Fitting a nanobody to a DUF1284 protein

A protein surface that mixes hydrophobic and charged side chains poses a chemical problem. Covering the hydrophobic groups is favorable, but taking water away from a charge is costly unless something replaces it. The largely helical site considered here, on a DUF1284 domain-containing protein from Pseudomonadota, is such a surface, and the binder is a nanobody of 118 residues. All structures, and all gains, losses and ties, are computational estimates rather than measurements.

Target sequence: MLNFRPHHFMCTLGFVGEGYSPSFIKNYAEIVDRLTRDENTPVKVNFGTDSICAACPNKLARDLCTSQKVIDPLDQAHANILDLKDGEVLTWKQAKGRIVRKMTFKNFYHACKGCSWKSMGVCEKALRNLKVQSSSR

Starting nanobody: QVQLVETGGGLVQAGGSLRLSCATSGFTSSINVMGWYRQAPGKERELVASIGSYGYTYYADSVKGRFTISRDNAKNTISLEMNSLKPDDTAVYYCNIADMFSGRGSNWGQGTQVTVSS

The two are predicted to dock like this:
Amino acid sequence: MLNFRPHHFMCTLGFVGEGYSPSFIKNYAEIVDRLTRDENTPVKVNFGTDSICAACPNKLARDLCTSQKVIDPLDQAHANILDLKDGEVLTWKQAKGRIVRKMTFKNFYHACKGCSWKSMGVCEKALRNLKVQSSSR
Amino acid sequence: QVQLVETGGGLVQAGGSLRLSCATSGFTSSINVMGWYRQAPGKERELVASIGSYGYTYYADSVKGRFTISRDNAKNTISLEMNSLKPDDTAVYYCNIADMFSGRGSNWGQGTQVTVSS
């Protein structure tokens, strides 16, 4: 079963084939393809290193990473906004629906404040696209 | 205004081969999954094979080892090479494209008929 740390739910919508290494990008792309192919794919909430981190060069032992001081506040902010609980299981469709309902552009900016500015524009565009598609149906 | 045009269907004897093609236009998402679906009379449309933007493939168990999906991103086309065809493969074959935001598209083309005689 796939597992995501809280901030990866939003960040996955912004994936554009870039990342820390070729193996990281390949792993992330395979996860994105799986979620895109089947929106009913279950994803477990995990406060730690997750399915995306599995190929990350920054991963440390014991579910830690080299950027832990930056990542922990990011996860806490996303978990609070999206009401994500450790061990909770969502389908990808349910996760997208929760983002549409609970993630405003205002709280998105606050939640991603500690994130790299390089990805902020891509993820904001992804959030906008998701909300537009939801309004159409 | 996504357009999907399937070609390559026809009548073939069991054990034979066919190659389907799908031309796509009007789709703007760079990260997507393209796939082949089939629908036999009185049955639900089913996923046969899919391929993502980075080459990740999926095959239904009923076609593994017999069918091969491939993708040409420069031409926005996908192909399905079908070998060792069986009468049970008889169906209308459709292609489709999905992205992370809208999921699977609801627009379907006319499809291409594949008929496998025993």
């Amino acid at each position: 079963m796939l597992n995501f740390r809280p901030h990866h739910f939003m960040c996955t919508l912004g994936f554009v084939g870039e990342g820390y290494s070729p193996s990281f990008i390949k792993n992330y792309a395979e996860i994105v393809d799986r979620l895109t192919r089947d929106e009913n794919t279950p994803v477990k909430v995990n406060f730690g290193t997750d399915s995306i981190c599995a190929a990350c060069p920054n991963k440390l032992a014991r579910d830690l990473c080299t950027s832990q001081k930056v990542i922990d506040p990011l996860d806490q902010a996303h978990a609070n906004i999206l009401d994500l609980k450790d061990g909770e299981v969502l389908t990808w469709k349910q996760a997208k629906g929760r983002i549409v309902r609970k993630m405003t552009f205002k709280n998105f900016y606050h939640a991603c404040k500690g994130c790299s500015w390089k990805s902020m524009g891509v993820c904001e565009k992804a959030l906008r696209n998701l909300k537009v598609q939801s309004s159409s149906r | 205004q996504v357009q999907l045009v399937e070609t390559g269907g026809g009548l073939v004897q069991a054990g034979g081969s066919l190659r389907l093609s799908c031309a796509t236009s009007g789709f703007t998402s760079s990260i997507n999954v393209m796939g082949w679906y089939r629908q036999a009379p009185g049955k639900e449309r089913e996923l046969v094979a899919s391929i993502g933007s980075y080459g990740y493939t999926y095959y239904a168990d009923s076609v593994k080892g017999r069918f091969t999906i491939s993708r040409d991103n420069a031409k926005n086309t996908i192909s399905l090479e079908m070998n060792s065809l069986k009468p049970d493969d008889t169906a209308v074959y459709y292609c489709n494209i999905a992205d992370m935001f809208s999921g699977r598209g609801s627009n379907w083309g006319q499809g291409t008929q594949v008929t496998v005689s025993s």

Numbering is sequential along each chain and follows no antibody scheme. At the start, the binder's CDR1 loop meets target V16, D33 and T36, while CDR2 lies against target F15, G17 and the helix from A29 to R37. CDR3 reaches target L13, W92 and the helix around L130. Each trial alters the parent sequence, meaning the best design so far.

Trial 1 changes I to M at position 31, G to K at 52, Y to W at 56 and A to Y at 98. With these mutations, the binder is predicted to bind far worse. No reliable pose emerges. In the parent, binder G52 and A98 only graze target D33 and T36, respectively, so large replacements may crowd the helix, though no single mutation can be blamed.

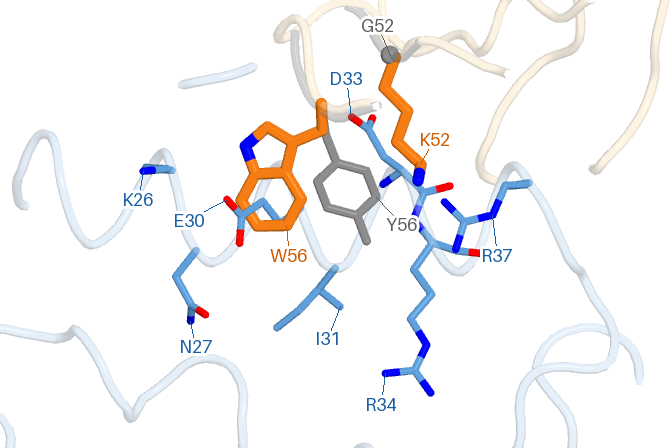
Y to W at 56 and G to K at 52 on the parent's pose near target E30, D33 and R37, with old side chains gray, new ones orange and target residues blue. Dashes in these pictures mark polar contacts in a single prediction; only those that persist from model to model count as bonds in the text.

Trial 2, I to E at position 31, is computed to reduce affinity sharply. This CDR1 isoleucine rests against target V16, and the variant cannot be placed with confidence. A carboxylate probably pays to shed its water beside that hydrophobic residue and receives little in return.

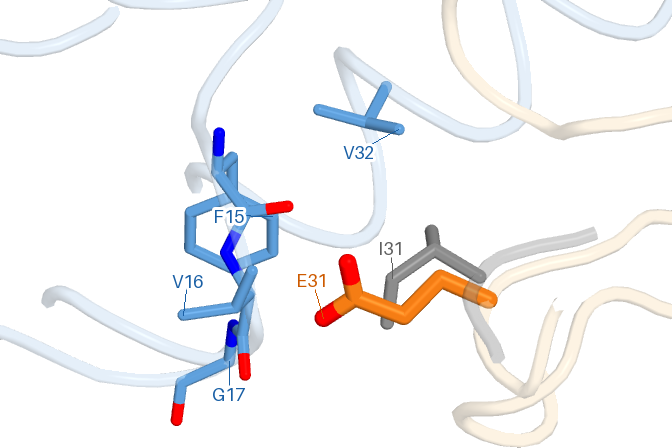
I to E at 31 on the parent's pose, near target F15, V16 and V32.

Trial 3, M to I at position 100, is expected to benefit binding. In CDR3, isoleucine keeps methionine's contacts with target L13, L35 and W92 and its backbone hydrogen bond to target K96, while giving up V32 and T36. Elsewhere, binder Y56 leaves target D33 for K26 and A29, forming a hydrogen bond to the K26 backbone. The less flexible side chain may cost less to hold in place, or the CDR2 adjustment may supply the gain. The mutation joins the parent sequence.

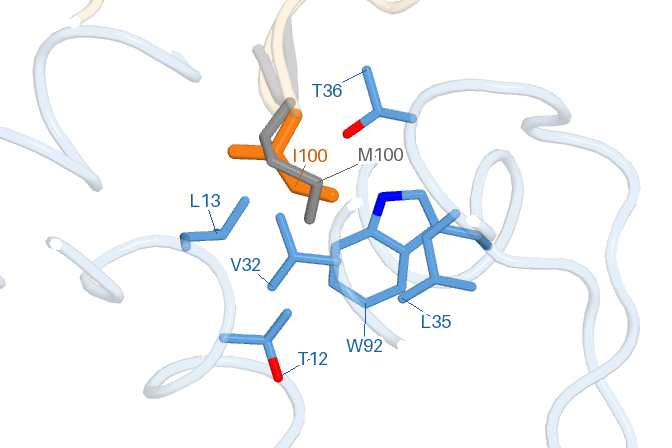
M to I at 100, among target L13, L35 and W92.

Trial 4 changes I to V at position 31, Y to F at 54, Y to L at 58 and I to S at 100. The set produces much looser predicted binding, with no dependable pose. Serine would withdraw hydrophobic cover from target L13, L35 and W92, and leucine removes the ring that lies against target R37. Either loss could matter.

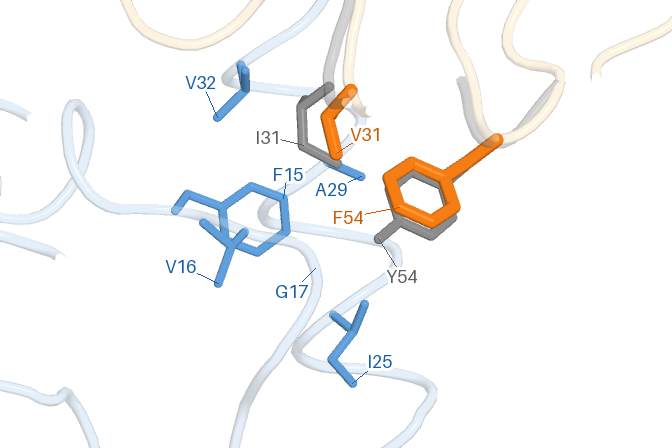
Y to F at 54 and I to V at 31 on the parent's pose, near target F15, V16 and I25.

Trial 5, F to V at position 101, greatly weakens modelled binding. The binder's phenylalanine spans target L13, A126, N129 and L130, and without it the pose becomes uncertain. Valine is also hydrophobic, so the likely deficit is reach: it is too short to bridge these helices.

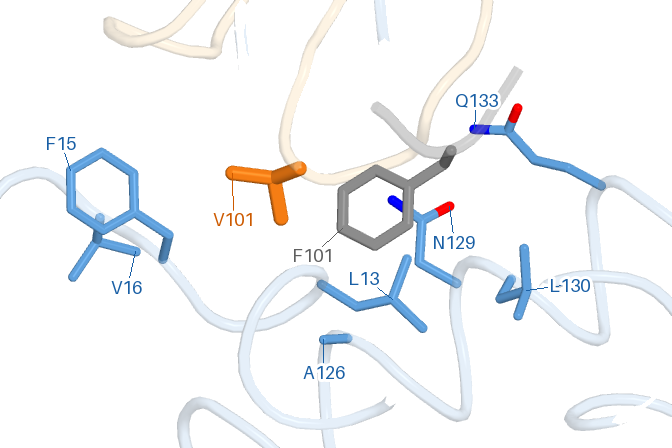
F to V at 101 on the parent's pose, near target L13, A126 and L130.

Trial 6 changes D to L at position 99 and S to Y at 102. This binder is expected to bind far worse, and it has no trustworthy pose. Both original CDR3 residues make only glancing contact, D99 with target T36 and S102 with target E39, K96, Q133 and R137. Those contacts do not explain the loss; an altered loop shape is one possibility.

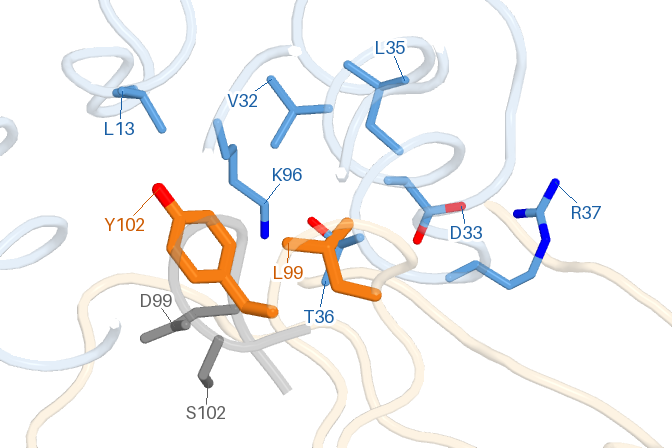
S to Y at 102 and D to L at 99 on the parent's pose, near target T36 and K96.

Trial 7 changes G to I at position 52, Y to V at both 54 and 56, and I to S at 100. The combination is predicted to be strongly affinity-reducing, and no clear pose results. It removes two CDR2 rings that together cover target G17, I25, K26, A29 and E30. Serine at 100 again accompanies a large loss, but again is not tested alone.

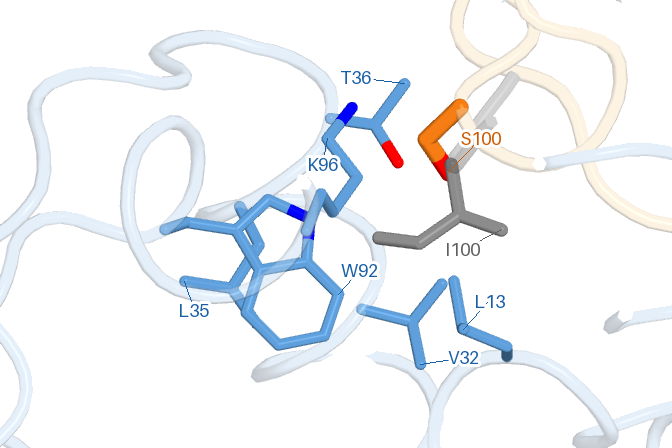
I to S at 100 on the parent's pose, near target L13, L35 and W92.

Trial 8 changes N to F at position 32 and Y to F at 54. The pair is predicted to help binding. Without its hydroxyl, the binder's ring at 54 leaves target I25 and A29 for F15 and V16 while keeping G17, plausibly a good match for this nonpolar loop. Binder F32 brushes target D33 and T36, where asparagine had no lasting contact. Binder A98 and I100 settle against target T36, although binder I31 loses target V16, and Y56 loses its hydrogen bond and its contact with target E30. The credit cannot be divided, and both mutations are carried forward.

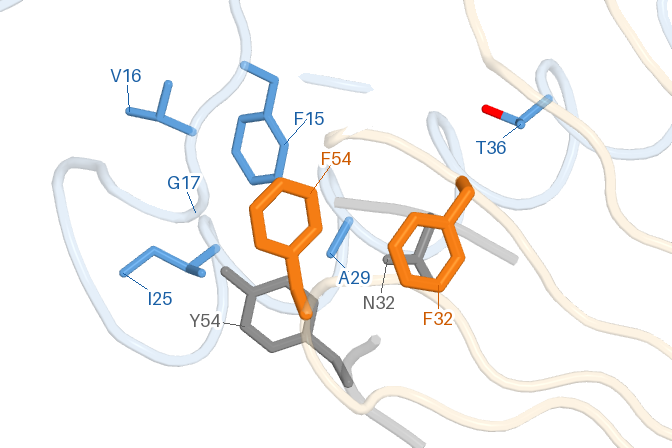
Y to F at 54 and N to F at 32, with target F15, V16, G17 and T36.

Trial 9 changes I to F at position 31, F to Y at 32, V to T at 33 and F to G at 54. Together they give far looser computed binding and no convincing pose. Glycine removes the ring from the target's F15 to G17 loop, while threonine adds a hydroxyl where binder V33 fits against target D33, T36 and R37. Both may contribute.

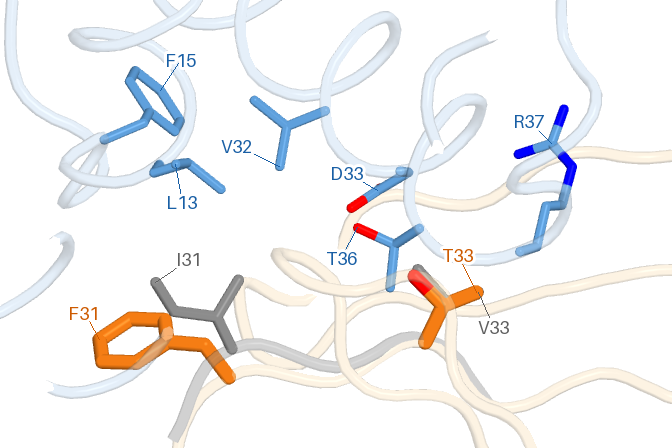
I to F at 31 and V to T at 33 on the parent's pose, near target F15, D33 and T36.

Trial 10, I to L at position 31 with I to F at 100, leaves predicted binding about unchanged. Binder L31 rests on target V32, which isoleucine only skimmed, and F100 adds target T12, L13 and V32 to its contacts. Binder S50 also gains a hydrogen bond to target R37. More contact need not mean a better design, and the parent sequence stands.

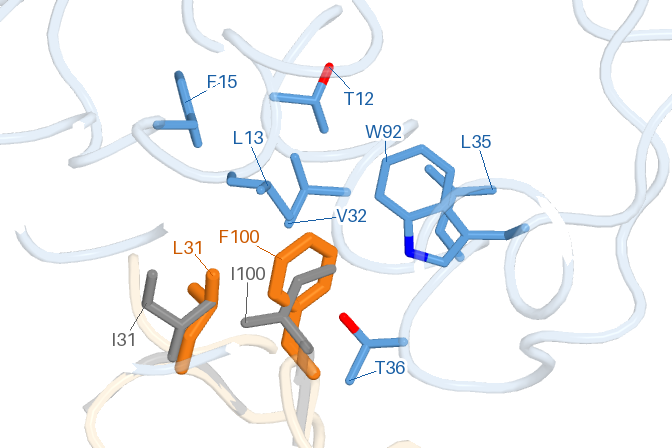
I to F at 100 and I to L at 31, with target L13, V32 and W92.

Trial 11 changes I to A at position 31, V to T at 33, Y to L at 58 and A to R at 98. The resulting binder is modelled as binding far worse, with its placement unresolved. In the parent, binder V33, Y58 and A98 all lie against the helix end at target T36 and R37, so changing them together may disrupt a shared fit.

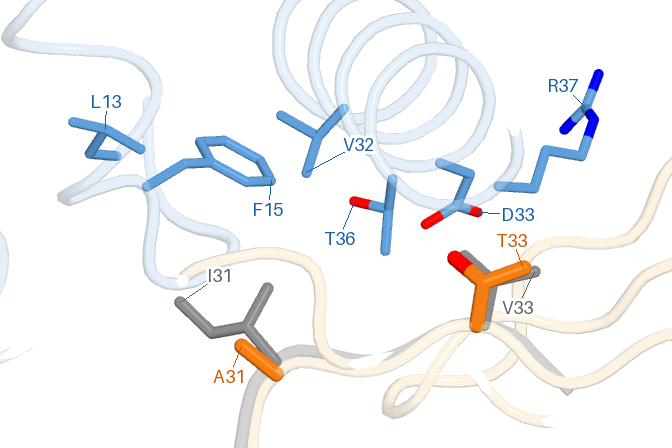
V to T at 33 and I to A at 31 on the parent's pose, near target V32, T36 and R37.

Trial 12, F to E at position 54 with Y to Q at 58, is computed to lower affinity greatly. No reliable pose remains. Polar side chains replace two CDR2 rings, probably sacrificing both the hydrophobic cover on target F15 and V16 and the flat face offered to target R37.

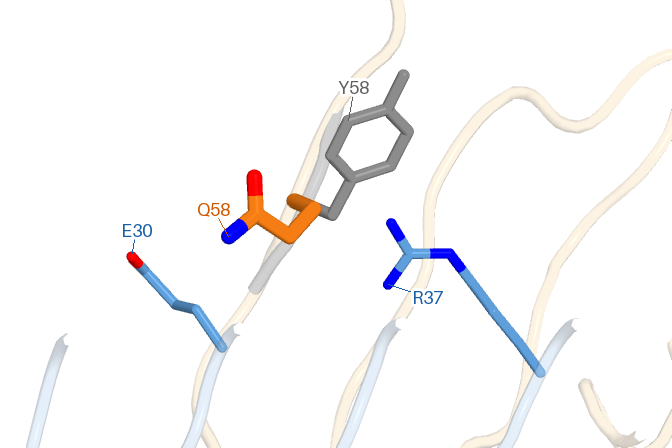
Y to Q at 58 on the parent's pose, near target E30 and R37.

Trial 13, I to F at position 100 alone, is expected to be neutral for binding. The ring again adds target T12, L13 and V32, and binder S50 again bonds to target R37. However, binder F101 loses target Q133, and binder R104 approaches the like charge of target R137, which may offset the gains. Comparison with trial 10 suggests that leucine at 31 makes little difference here. The parent is retained.

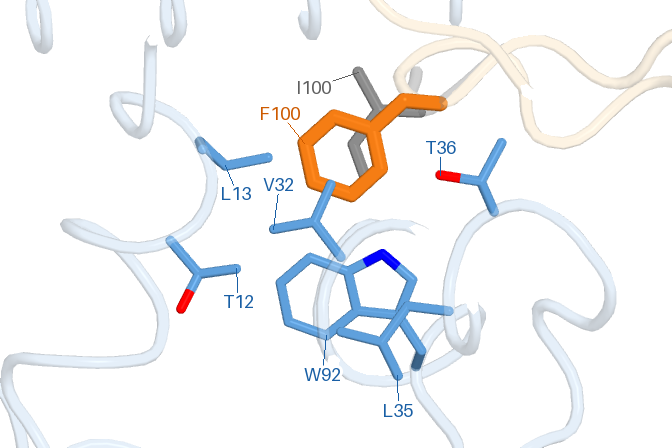
I to F at 100, among target T12, L13, V32 and W92.

Trial 14 changes I to L at position 31 and A to R at 98. The pair yields much looser predicted binding, without a settled pose. Since leucine is tolerated in trial 10, suspicion falls on arginine, which in this sequence may not fit where the small CDR3 alanine meets target T36.

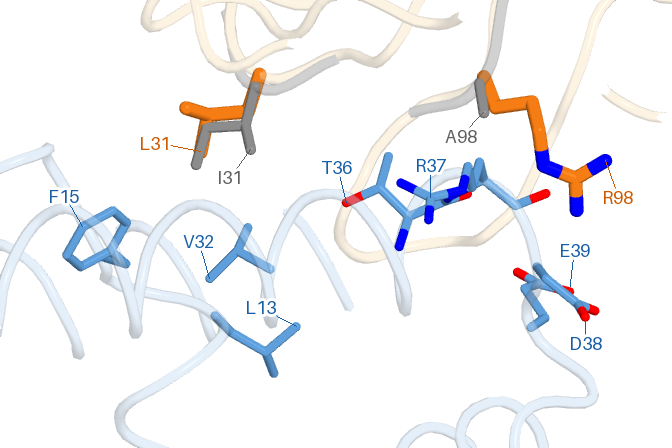
I to L at 31 and A to R at 98 on the parent's pose, near target V32, T36 and R37.

Trial 15, F to Y at position 32 with F to G at 54, weakens modelled binding. Binder Y32 grazes target D33 and T36 just as phenylalanine does, whereas G54 loses hold of target F15, V16 and G17. The missing ring is therefore the likelier cause. Trial 9 includes the same pair and fares worse still, suggesting further harm from its mutations at 31 and 33.

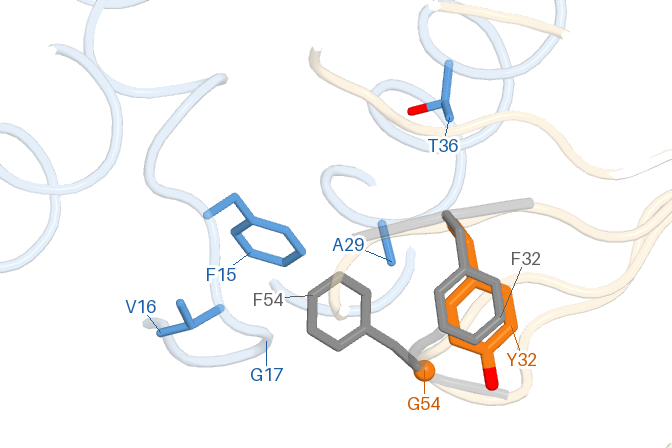
F to G at 54 and F to Y at 32, with target F15, V16, G17 and T36.

Trial 16 changes G to Y at position 103 and R to Y at 104. With both in place, the binder is predicted to bind worse. These CDR3 positions formerly touched the target only lightly; now both tyrosines lie against target R137, and Y103 also meets target K96. Meanwhile binder A98 and I100 lose target T36, and binder F54 trades target V16 for A29. New contacts at the edge seem to come at the expense of the center.

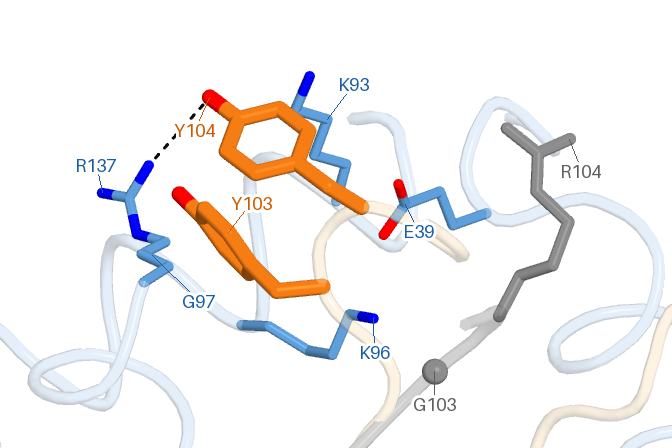
G to Y at 103 and R to Y at 104 near target K96 and R137, with the parent laid onto the new pose.

Trial 17, G to E at position 52, is strongly affinity-reducing in the prediction. The CDR2 glycine lies just within reach of target D33, and the variant has no dependable pose. Glutamate probably brings both unwanted bulk and a repelling charge to that spot.

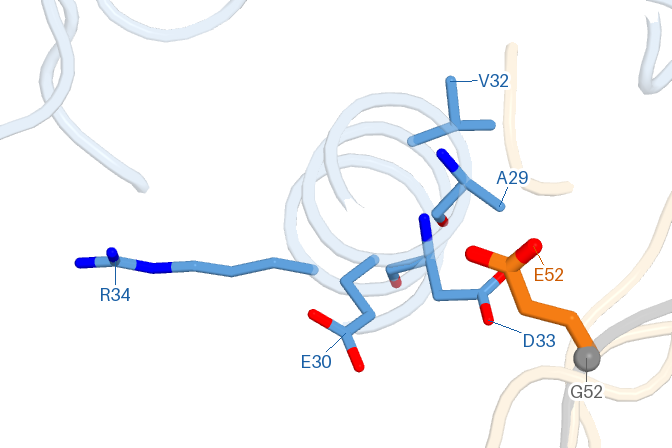
G to E at 52 on the parent's pose, near target E30 and D33.

Trial 18 changes I to L at position 31, A to R at 98, I to F at 100 and S to T at 106. The set is predicted to be beneficial for binding. Where alanine simply rested on target T36, binder R98 hydrogen-bonds to the backbones of target T36 and R37, plausibly suiting the exposed carbonyls at a helix end. Binder F100 covers target L13, V32, T36 and W92, L31 meets target V32, and S50 bonds to target R37. Binder L47 loses target R37, and F101 loses target L13.

This variant differs from trial 14 only at 100 and 106, and from trial 10 only at 98 and 106. Because position 106 makes no stable target contact, R98 and F100 may depend on each other, although an indirect role for T106 cannot be excluded. All four mutations are kept.

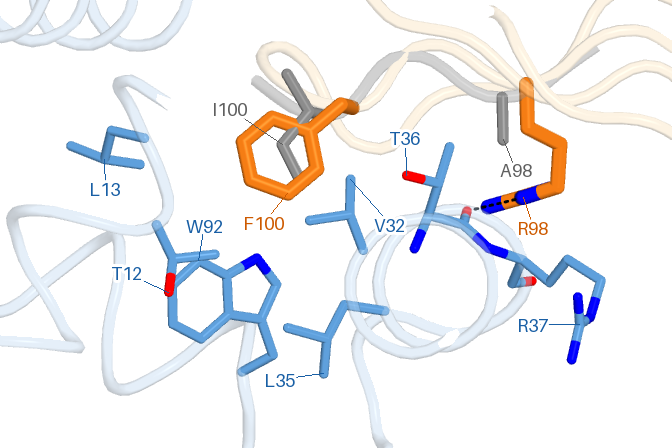
I to F at 100 and A to R at 98, with target L13, T36, R37 and W92.

The design from trial 18 is the best overall, with a confidently modelled interface and far better predicted binding than the start. Its new residues are L31, F32, F54, R98, F100 and T106.

Final sequence: QVQLVETGGGLVQAGGSLRLSCATSGFTSSLFVMGWYRQAPGKERELVASIGSFGYTYYADSVKGRFTISRDNAKNTISLEMNSLKPDDTAVYYCNIRDFFSGRGTNWGQGTQVTVSS

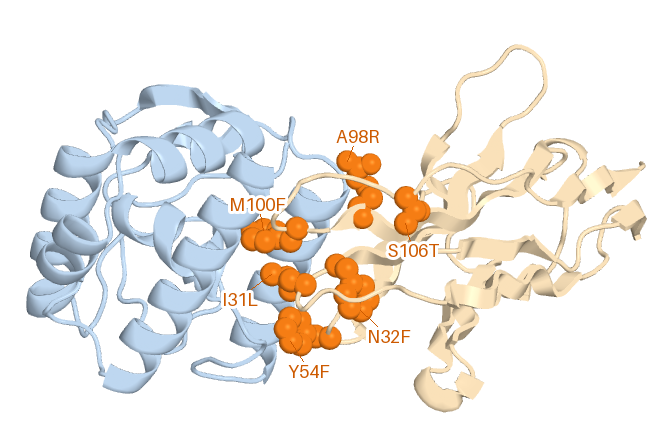
The whole final complex, with the target pale blue, the binder pale orange and side chains that differ from the start as orange spheres.

Against this target, the predictions favor hydrophobic anchors at three binder positions: isoleucine or phenylalanine at 100 beside target W92, phenylalanine at 101 against the helix from A126 to Q133, and an aromatic ring at 54 on the loop from F15 to G17. Along the target helix from K26 to R37, they favor keeping binder V33, Y56 and Y58, although these were never varied alone. Hydrogen bonds from binder S50 and R98 complete that edge, with arginine favored only in the company of F100 and T106. The predictions argue against acidic residues at 31 or 52, larger replacements for G52, much smaller side chains at 54, 100 or 101, and the tested combinations that put tyrosines at 102 to 104.